Designing a nanobody against a ribbon-helix-helix protein

The target, an alphaproteobacterial ribbon-helix-helix domain-containing protein: MNRPLKRSFRIRGHRTSLSLEEPFWEALREIADSENKTLAGLVAEIDAKRNATASGLSGAIRVFILDHYRRRYRDDM

The starting binder, a 113-residue nanobody: DVQLQASGGGSVQAGGSLRLSCVASQNLKPFHLVGWYRQVPGSQRERVALIIVIVPHYAGSVEGRFTISRDNAKNSIYLQMNNLKPEDSAVYYCRAASNPDYWGQGTQVTVSS

In silico complex, binder last:
Amino acid sequence: MNRPLKRSFRIRGHRTSLSLEEPFWEALREIADSENKTLAGLVAEIDAKRNATASGLSGAIRVFILDHYRRRYRDDM
Amino acid sequence: DVQLQASGGGSVQAGGSLRLSCVASQNLKPFHLVGWYRQVPGSQRERVALIIVIVPHYAGSVEGRFTISRDNAKNSIYLQMNNLKPEDSAVYYCRAASNPDYWGQGTQVTVSS
């Protein structure tokens, strides 16, 4: 069972807390490493780019991660 | 280096069921994309069912009939295929992806009308 795990970040001078399942944390770290970014830096980018009327940041990050793998590993054979 | 061994294919009448298995030589837990693709000779390999992180996704043509699962304790990925149709006949390949990208050698599924 994958329960969400809470982590806190300082983003643009504010403390922000996120809850993601461990596999999502691992995937987000892999993406950040592949783009030569810190985890906090990648989270800040996602936060800055999301629609102001969209629901919570944790949801936006899950969508970003799923989208990343969906596009990266599409039928590129 | 990870090796993927696909099995469970065979011949079945339309409406029947098969369960495919893919066993990895190493721990699958680090792989953020696992799944099944299929290919008919002369066509491109097509996506059938994937688990991306922990979320399953299905091709429209198999949704409601096929179920993908993974069992990290057994280093295995499964595809339960129900209500099979002749159009499902293909070689089925398993995949484990995200640095690096690995493929199994395939298992043949043949569905007779």

The target site is mostly helical, with nonpolar and aromatic residues (Pro23, Phe24, Leu66, Tyr69, Tyr73) alongside acidic Glu26 and Glu30 and basic Arg70 and Arg74. Numbering is sequential along each chain, with no antibody scheme. Every structure and effect on binding here is computed rather than measured.

Each trial mutates the current lead, initially the starting binder, and only improvements are carried forward. Mutated residues are always the binder's, and their contact partners the target's.

Q: Leu33, in CDR1, rests against target Tyr73. Do you think Leu33Val pushes affinity up or down?

A: Up, by prediction, and this becomes the current lead. Valine touches Tyr69 as well as Tyr73, so its shape may suit the pair better, although binder His32 loses a hydrogen bond to target Glu30.

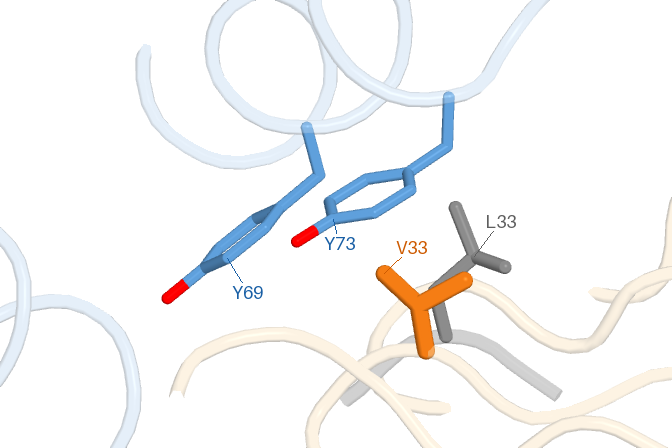
Leu33Val, with the old side chain gray, the new one orange, and target Tyr69 and Tyr73 blue. The close-ups each come from a single predicted structure, whose polar contacts are dashed; the text counts only contacts that most of the models share.

Q: Ala59, in CDR2, has no lasting target contact. In which direction, if any, does Ala59Pro move binding?

A: No real change is predicted. Proline makes no lasting contact either.

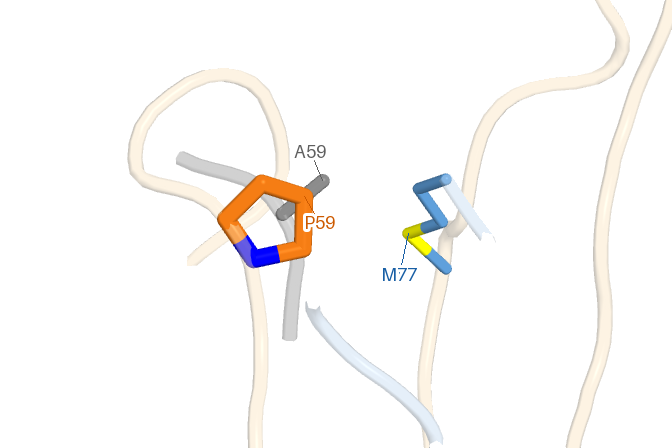
Ala59Pro, with target Met77.

Q: Val53, in CDR2, nestles against target Pro23, Phe24, Leu66 and Tyr69. What happens with Val53Phe?

A: Predicted binding deteriorates sharply. The ring keeps Tyr69 but trades the other partners for Ala27 and Ile65, suggesting it is too large for valine's niche.

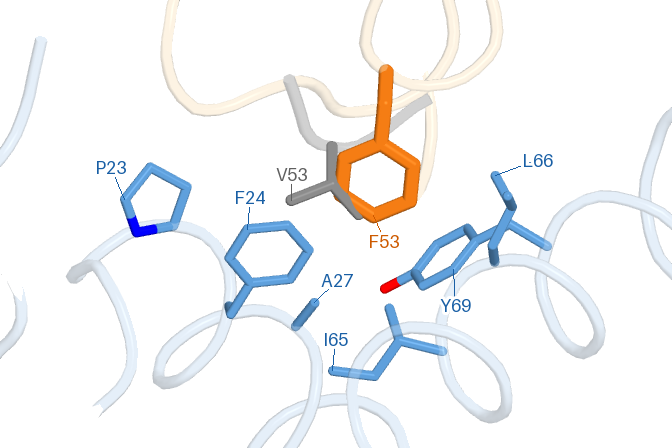
Val53Phe, with target Pro23, Phe24, Ala27, Ile65, Leu66 and Tyr69.

Q: In CDR2, Ile52 touches target Leu66, Tyr69 and Arg70, and His57 grazes Arg70. Ser98, in CDR3, touches Tyr69 and hydrogen-bonds to Glu30 and, through its backbone, Tyr73. Do Ile52Val, His57Asn and Ser98Asn together raise or lower affinity?

A: They lower it, in the model. Val52 loses Arg70, and neither asparagine holds a contact. Any of these losses could contribute.

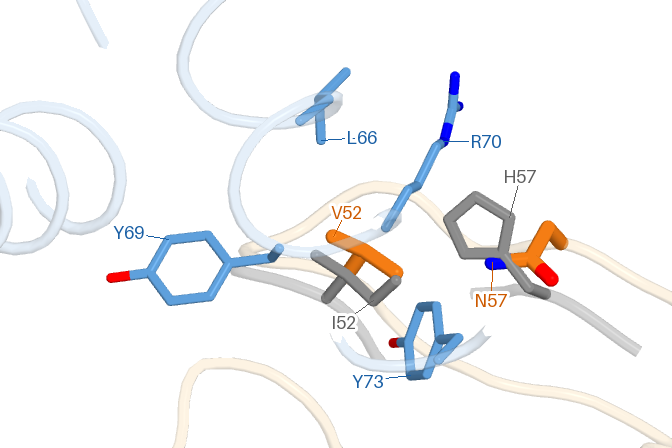
Ile52Val and His57Asn, with target Leu66, Tyr69, Arg70 and Tyr73.

Q: Ile54, in CDR2, meets target Glu21, Pro23 and Phe24. In CDR3, Arg95 leans on Tyr73, and Ser98 bonds to Glu30 and Tyr73. Which way does binding go with Ile54Pro, Arg95Phe and Ser98Gly?

A: Steeply downward, as computed. The binder cannot be placed reliably, so no contacts explain the drop. Proline and glycine may both disturb loop shape.

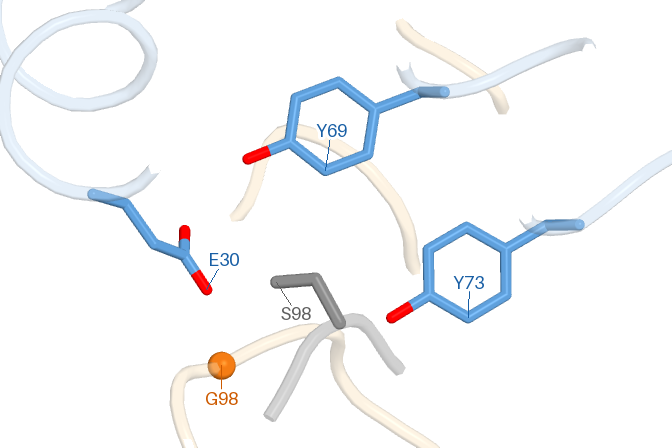
Ser98Gly, with target Glu30, Tyr69 and Tyr73.

Q: What happens with Ser98Phe alone, replacing the serine that bonds to target Glu30 and Tyr73?

A: Binding is expected to weaken. The ring lies against Tyr69, Arg72 and Tyr73, but that packing apparently cannot repay serine's lost hydrogen bonds.

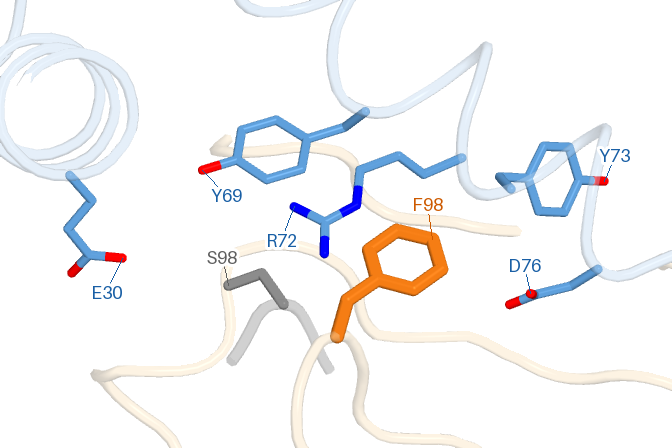
Ser98Phe, with target Glu30, Tyr69, Arg72 and Tyr73.

Q: His57 only brushes target Arg70. Would you say His57Glu pushes affinity up or down?

A: Up, in the model, and this becomes the current lead. Glutamate forms salt bridges with Arg70 and Arg74, so complementary charge is the likely reason.

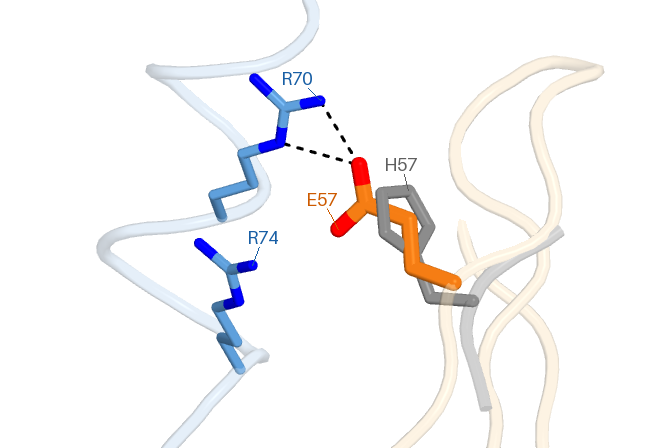
His57Glu, with target Arg70 and Arg74.

Q: His32, in CDR1, lies against target Glu26, Ala27, Glu30 and Tyr69. Val33 touches Tyr69 and Tyr73, and Ser98 bonds to Glu30 and touches Tyr73. In which direction do His32Tyr, Val33Phe and Ser98Lys move binding?

A: Upward, by prediction, and all three enter the current lead. Tyr32 keeps histidine's partners, Phe33 adds Arg74, and Lys98 forms a salt bridge with Glu30. Broader packing and charge pairing may both help, but this trial cannot separate them.

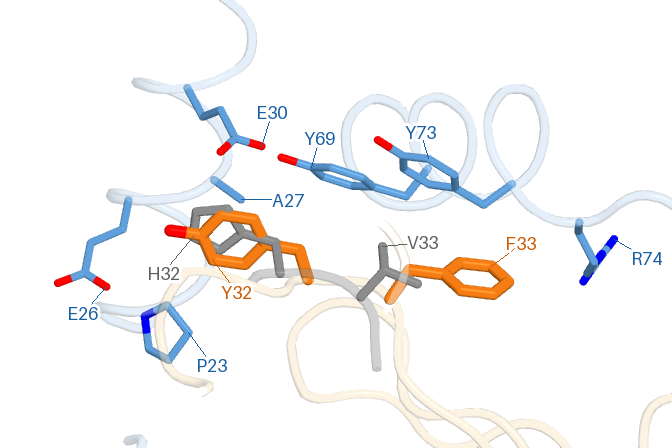
His32Tyr and Val33Phe, with target Glu26, Ala27, Glu30, Tyr69, Tyr73 and Arg74.

Q: Ile54 now sits against target Asn2, Glu21, Pro23 and Phe24. What becomes of binding with Ile54Tyr?

A: It is predicted to deteriorate greatly. Tyrosine keeps every partner and adds a hydrogen bond to Glu21, so the contacts do not explain the loss.

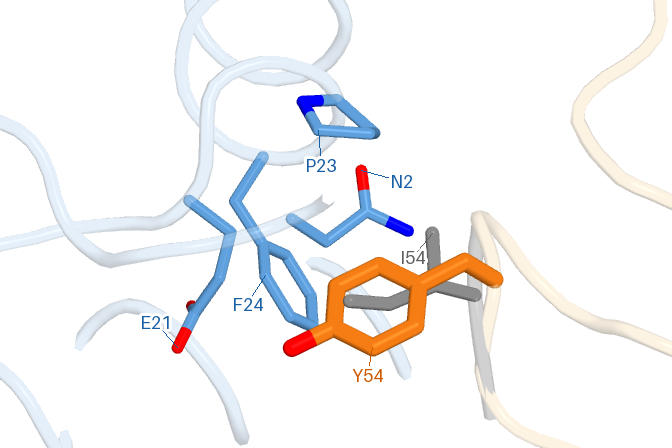
Ile54Tyr, with target Asn2, Glu21, Pro23 and Phe24.

Q: Asn99, in CDR3, skims target Tyr73. Does Asn99Ser raise or lower affinity?

A: Neither, the prediction suggests. Serine only grazes Arg72 and Tyr73, so this position seems peripheral.

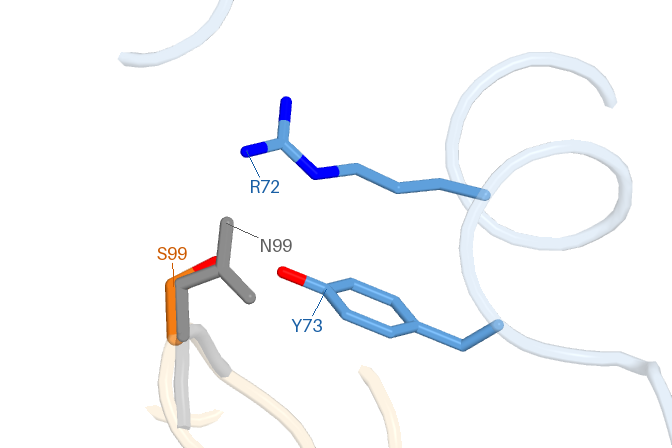
Asn99Ser, with target Arg72 and Tyr73.

Q: Tyr32 spans target Glu26, Ala27, Glu30 and Tyr69. Which way does Tyr32Gln move binding?

A: Computed binding hardly changes. Glutamine keeps only Ala27 and Tyr69, suggesting that packing against the glutamates adds little.

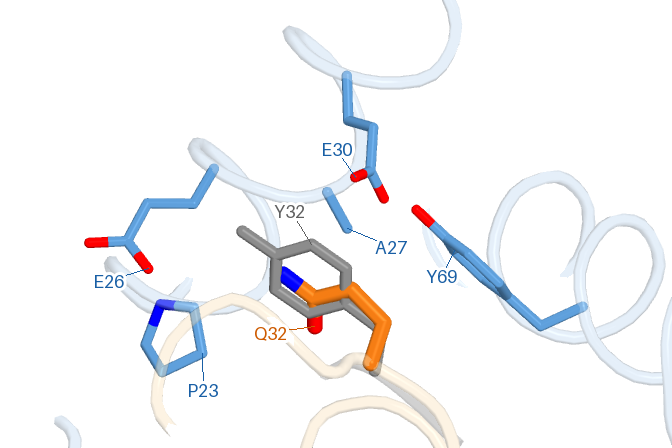
Tyr32Gln, with target Glu26, Ala27, Glu30 and Tyr69.

Q: Tyr32 covers that same patch, Glu57 pairs with target Arg70 and Arg74, and Ala97, in CDR3, touches Tyr73. What happens with Tyr32Phe, Glu57Tyr and Ala97Val?

A: Predicted binding falls sharply. Phe32 and Val97 keep their partners, but Tyr57 merely rests on Arg70, and binder Phe33 loses target Arg74. The missing salt bridges are a plausible cause, though the other mutations may contribute.

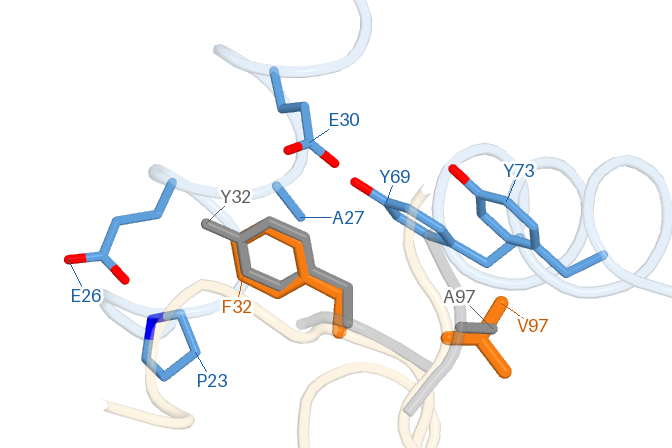
Tyr32Phe and Ala97Val, with target Glu26, Ala27, Glu30, Tyr69 and Tyr73.

Q: Ile52 presses against target Leu66 and Tyr69. In your opinion, does Ile52Pro send affinity up or down?

A: Far down, by prediction, with no dependable bound arrangement. Proline restricts the backbone and lacks an amide hydrogen, so it may distort CDR2.

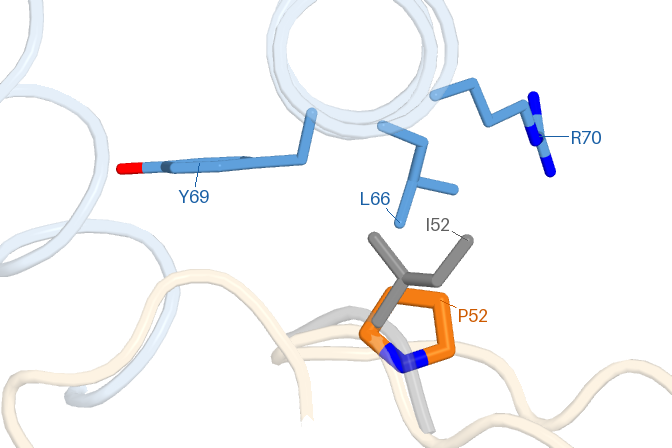
Ile52Pro, overlaid on the current lead's pose, with target Leu66, Tyr69 and Arg70.

Q: Return to Tyr32, against target Glu26, Ala27, Glu30 and Tyr69. What direction do you expect for Tyr32His?

A: Modelled binding stays level. Histidine keeps all but Glu30. Since this undoes one of the three mutations adopted together, their gain probably owes more to Phe33, Lys98 or both.

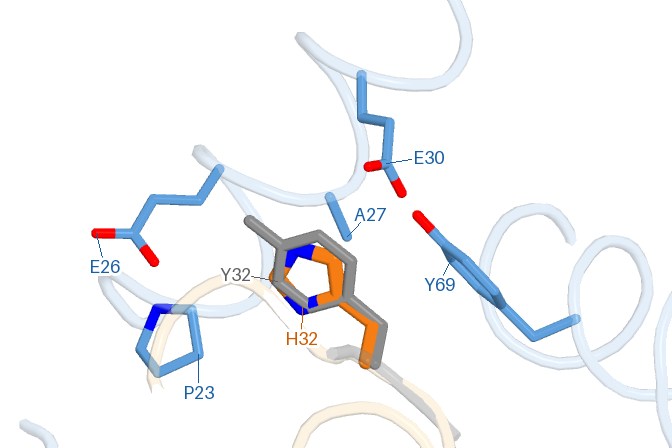
Tyr32His, with target Glu26, Ala27, Glu30 and Tyr69.

Q: Beside Tyr32 and its patch, Phe33 contacts target Tyr69, Tyr73 and Arg74, while Val55, in CDR2, touches Leu66. What happens with Tyr32Ile, Phe33Val and Val55Phe?

A: Binding is expected to be much weaker. Ile32 loses Glu30, Val33 loses Arg74, and Phe55 adds Phe24. Binder Arg47 and Leu50 also part from Arg74. Lost packing there or extra bulk at position 55 could be responsible.

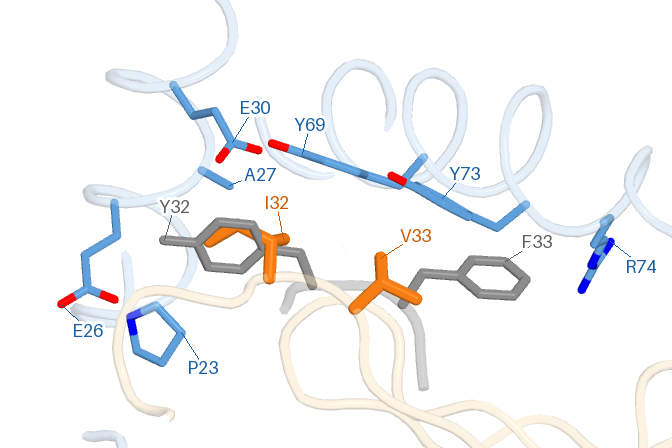
Tyr32Ile and Phe33Val, with target Glu26, Glu30, Tyr69, Tyr73 and Arg74.

Q: Lys29, in CDR1, forms a salt bridge with target Glu26. Ile54 meets Asn2, Glu21, Pro23 and Phe24, and Ala97 meets Tyr73. Do Lys29Arg, Ile54Ser and Ala97Met push affinity up or down?

A: Far down, as computed. Arg29 keeps the bridge and Met97 keeps Tyr73, but Ser54 scarcely reaches Phe24. Losing isoleucine's nonpolar packing is a likely contributor, though it is not tested alone here.

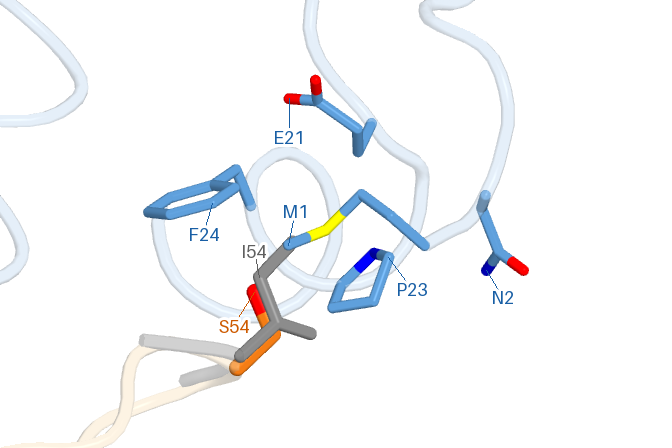
Ile54Ser, with target Asn2, Glu21, Pro23 and Phe24.

Q: Phe33 lies against target Tyr69, Tyr73 and Arg74. Which way does Phe33Ile take binding?

A: Sharply downward, in the model. Isoleucine keeps both tyrosines but loses Arg74, as does binder Arg47. The aromatic ring's reach appears to matter.

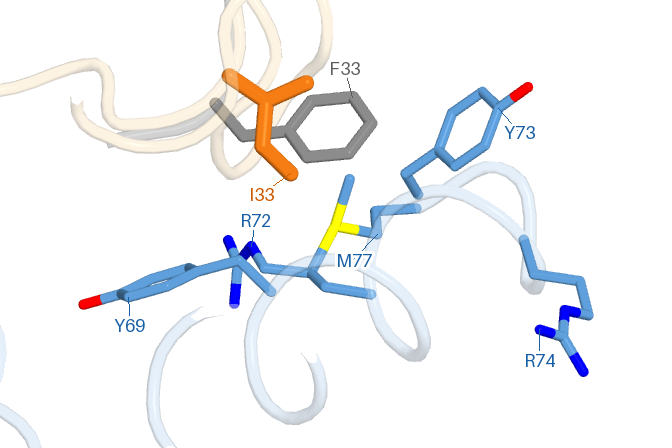
Phe33Ile, with target Tyr69, Tyr73 and Arg74.

Q: Tyr32 and Val53 share target Ala27 and Tyr69, and Val53 also meets Pro23 and Phe24. Asp101, in CDR3, holds no contact. What happens with Tyr32Phe, Val53Ile and Asp101Pro?

A: Predicted binding deteriorates greatly, and the complex is too uncertain to supply contacts. Crowding at position 53 or a proline-distorted CDR3 are possibilities.

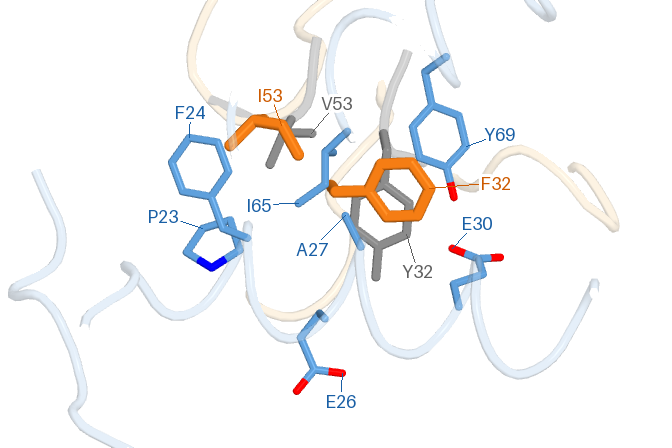
Tyr32Phe and Val53Ile, with target Pro23, Phe24, Ala27 and Tyr69.

The best design carries His32Tyr, Leu33Phe (by way of valine), His57Glu and Ser98Lys, and is predicted to bind far better than the starting binder.

Its sequence: DVQLQASGGGSVQAGGSLRLSCVASQNLKPFYFVGWYRQVPGSQRERVALIIVIVPEYAGSVEGRFTISRDNAKNSIYLQMNNLKPEDSAVYYCRAAKNPDYWGQGTQVTVSS

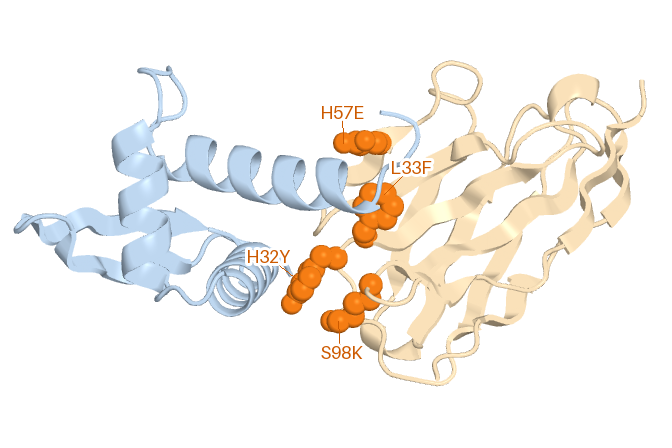
The final complex, with the target pale blue, the binder pale orange, and side chains that differ from the start as orange spheres.

So what does this target want? The predictions favor compact nonpolar side chains in CDR2, with binder Ile52, Val53, Ile54 and Val55 covering target Pro23, Phe24, Leu66 and Tyr69. They favor an aromatic ring at binder position 33, reaching target Tyr69, Tyr73 and Arg74. Around that core they favor opposite charges: glutamate at 57 facing Arg70 and Arg74 and, less certainly, lysine at 98 facing Glu30.

Binder positions 32, 59 and 99 tolerate the single mutations tried. The predictions disfavor aromatic rings at 53, 54 and 98, proline at 52, and isoleucine in place of Phe33. Larger residues at 55 and 97 fare poorly too, but are tried only alongside other mutations, so that warning is tentative.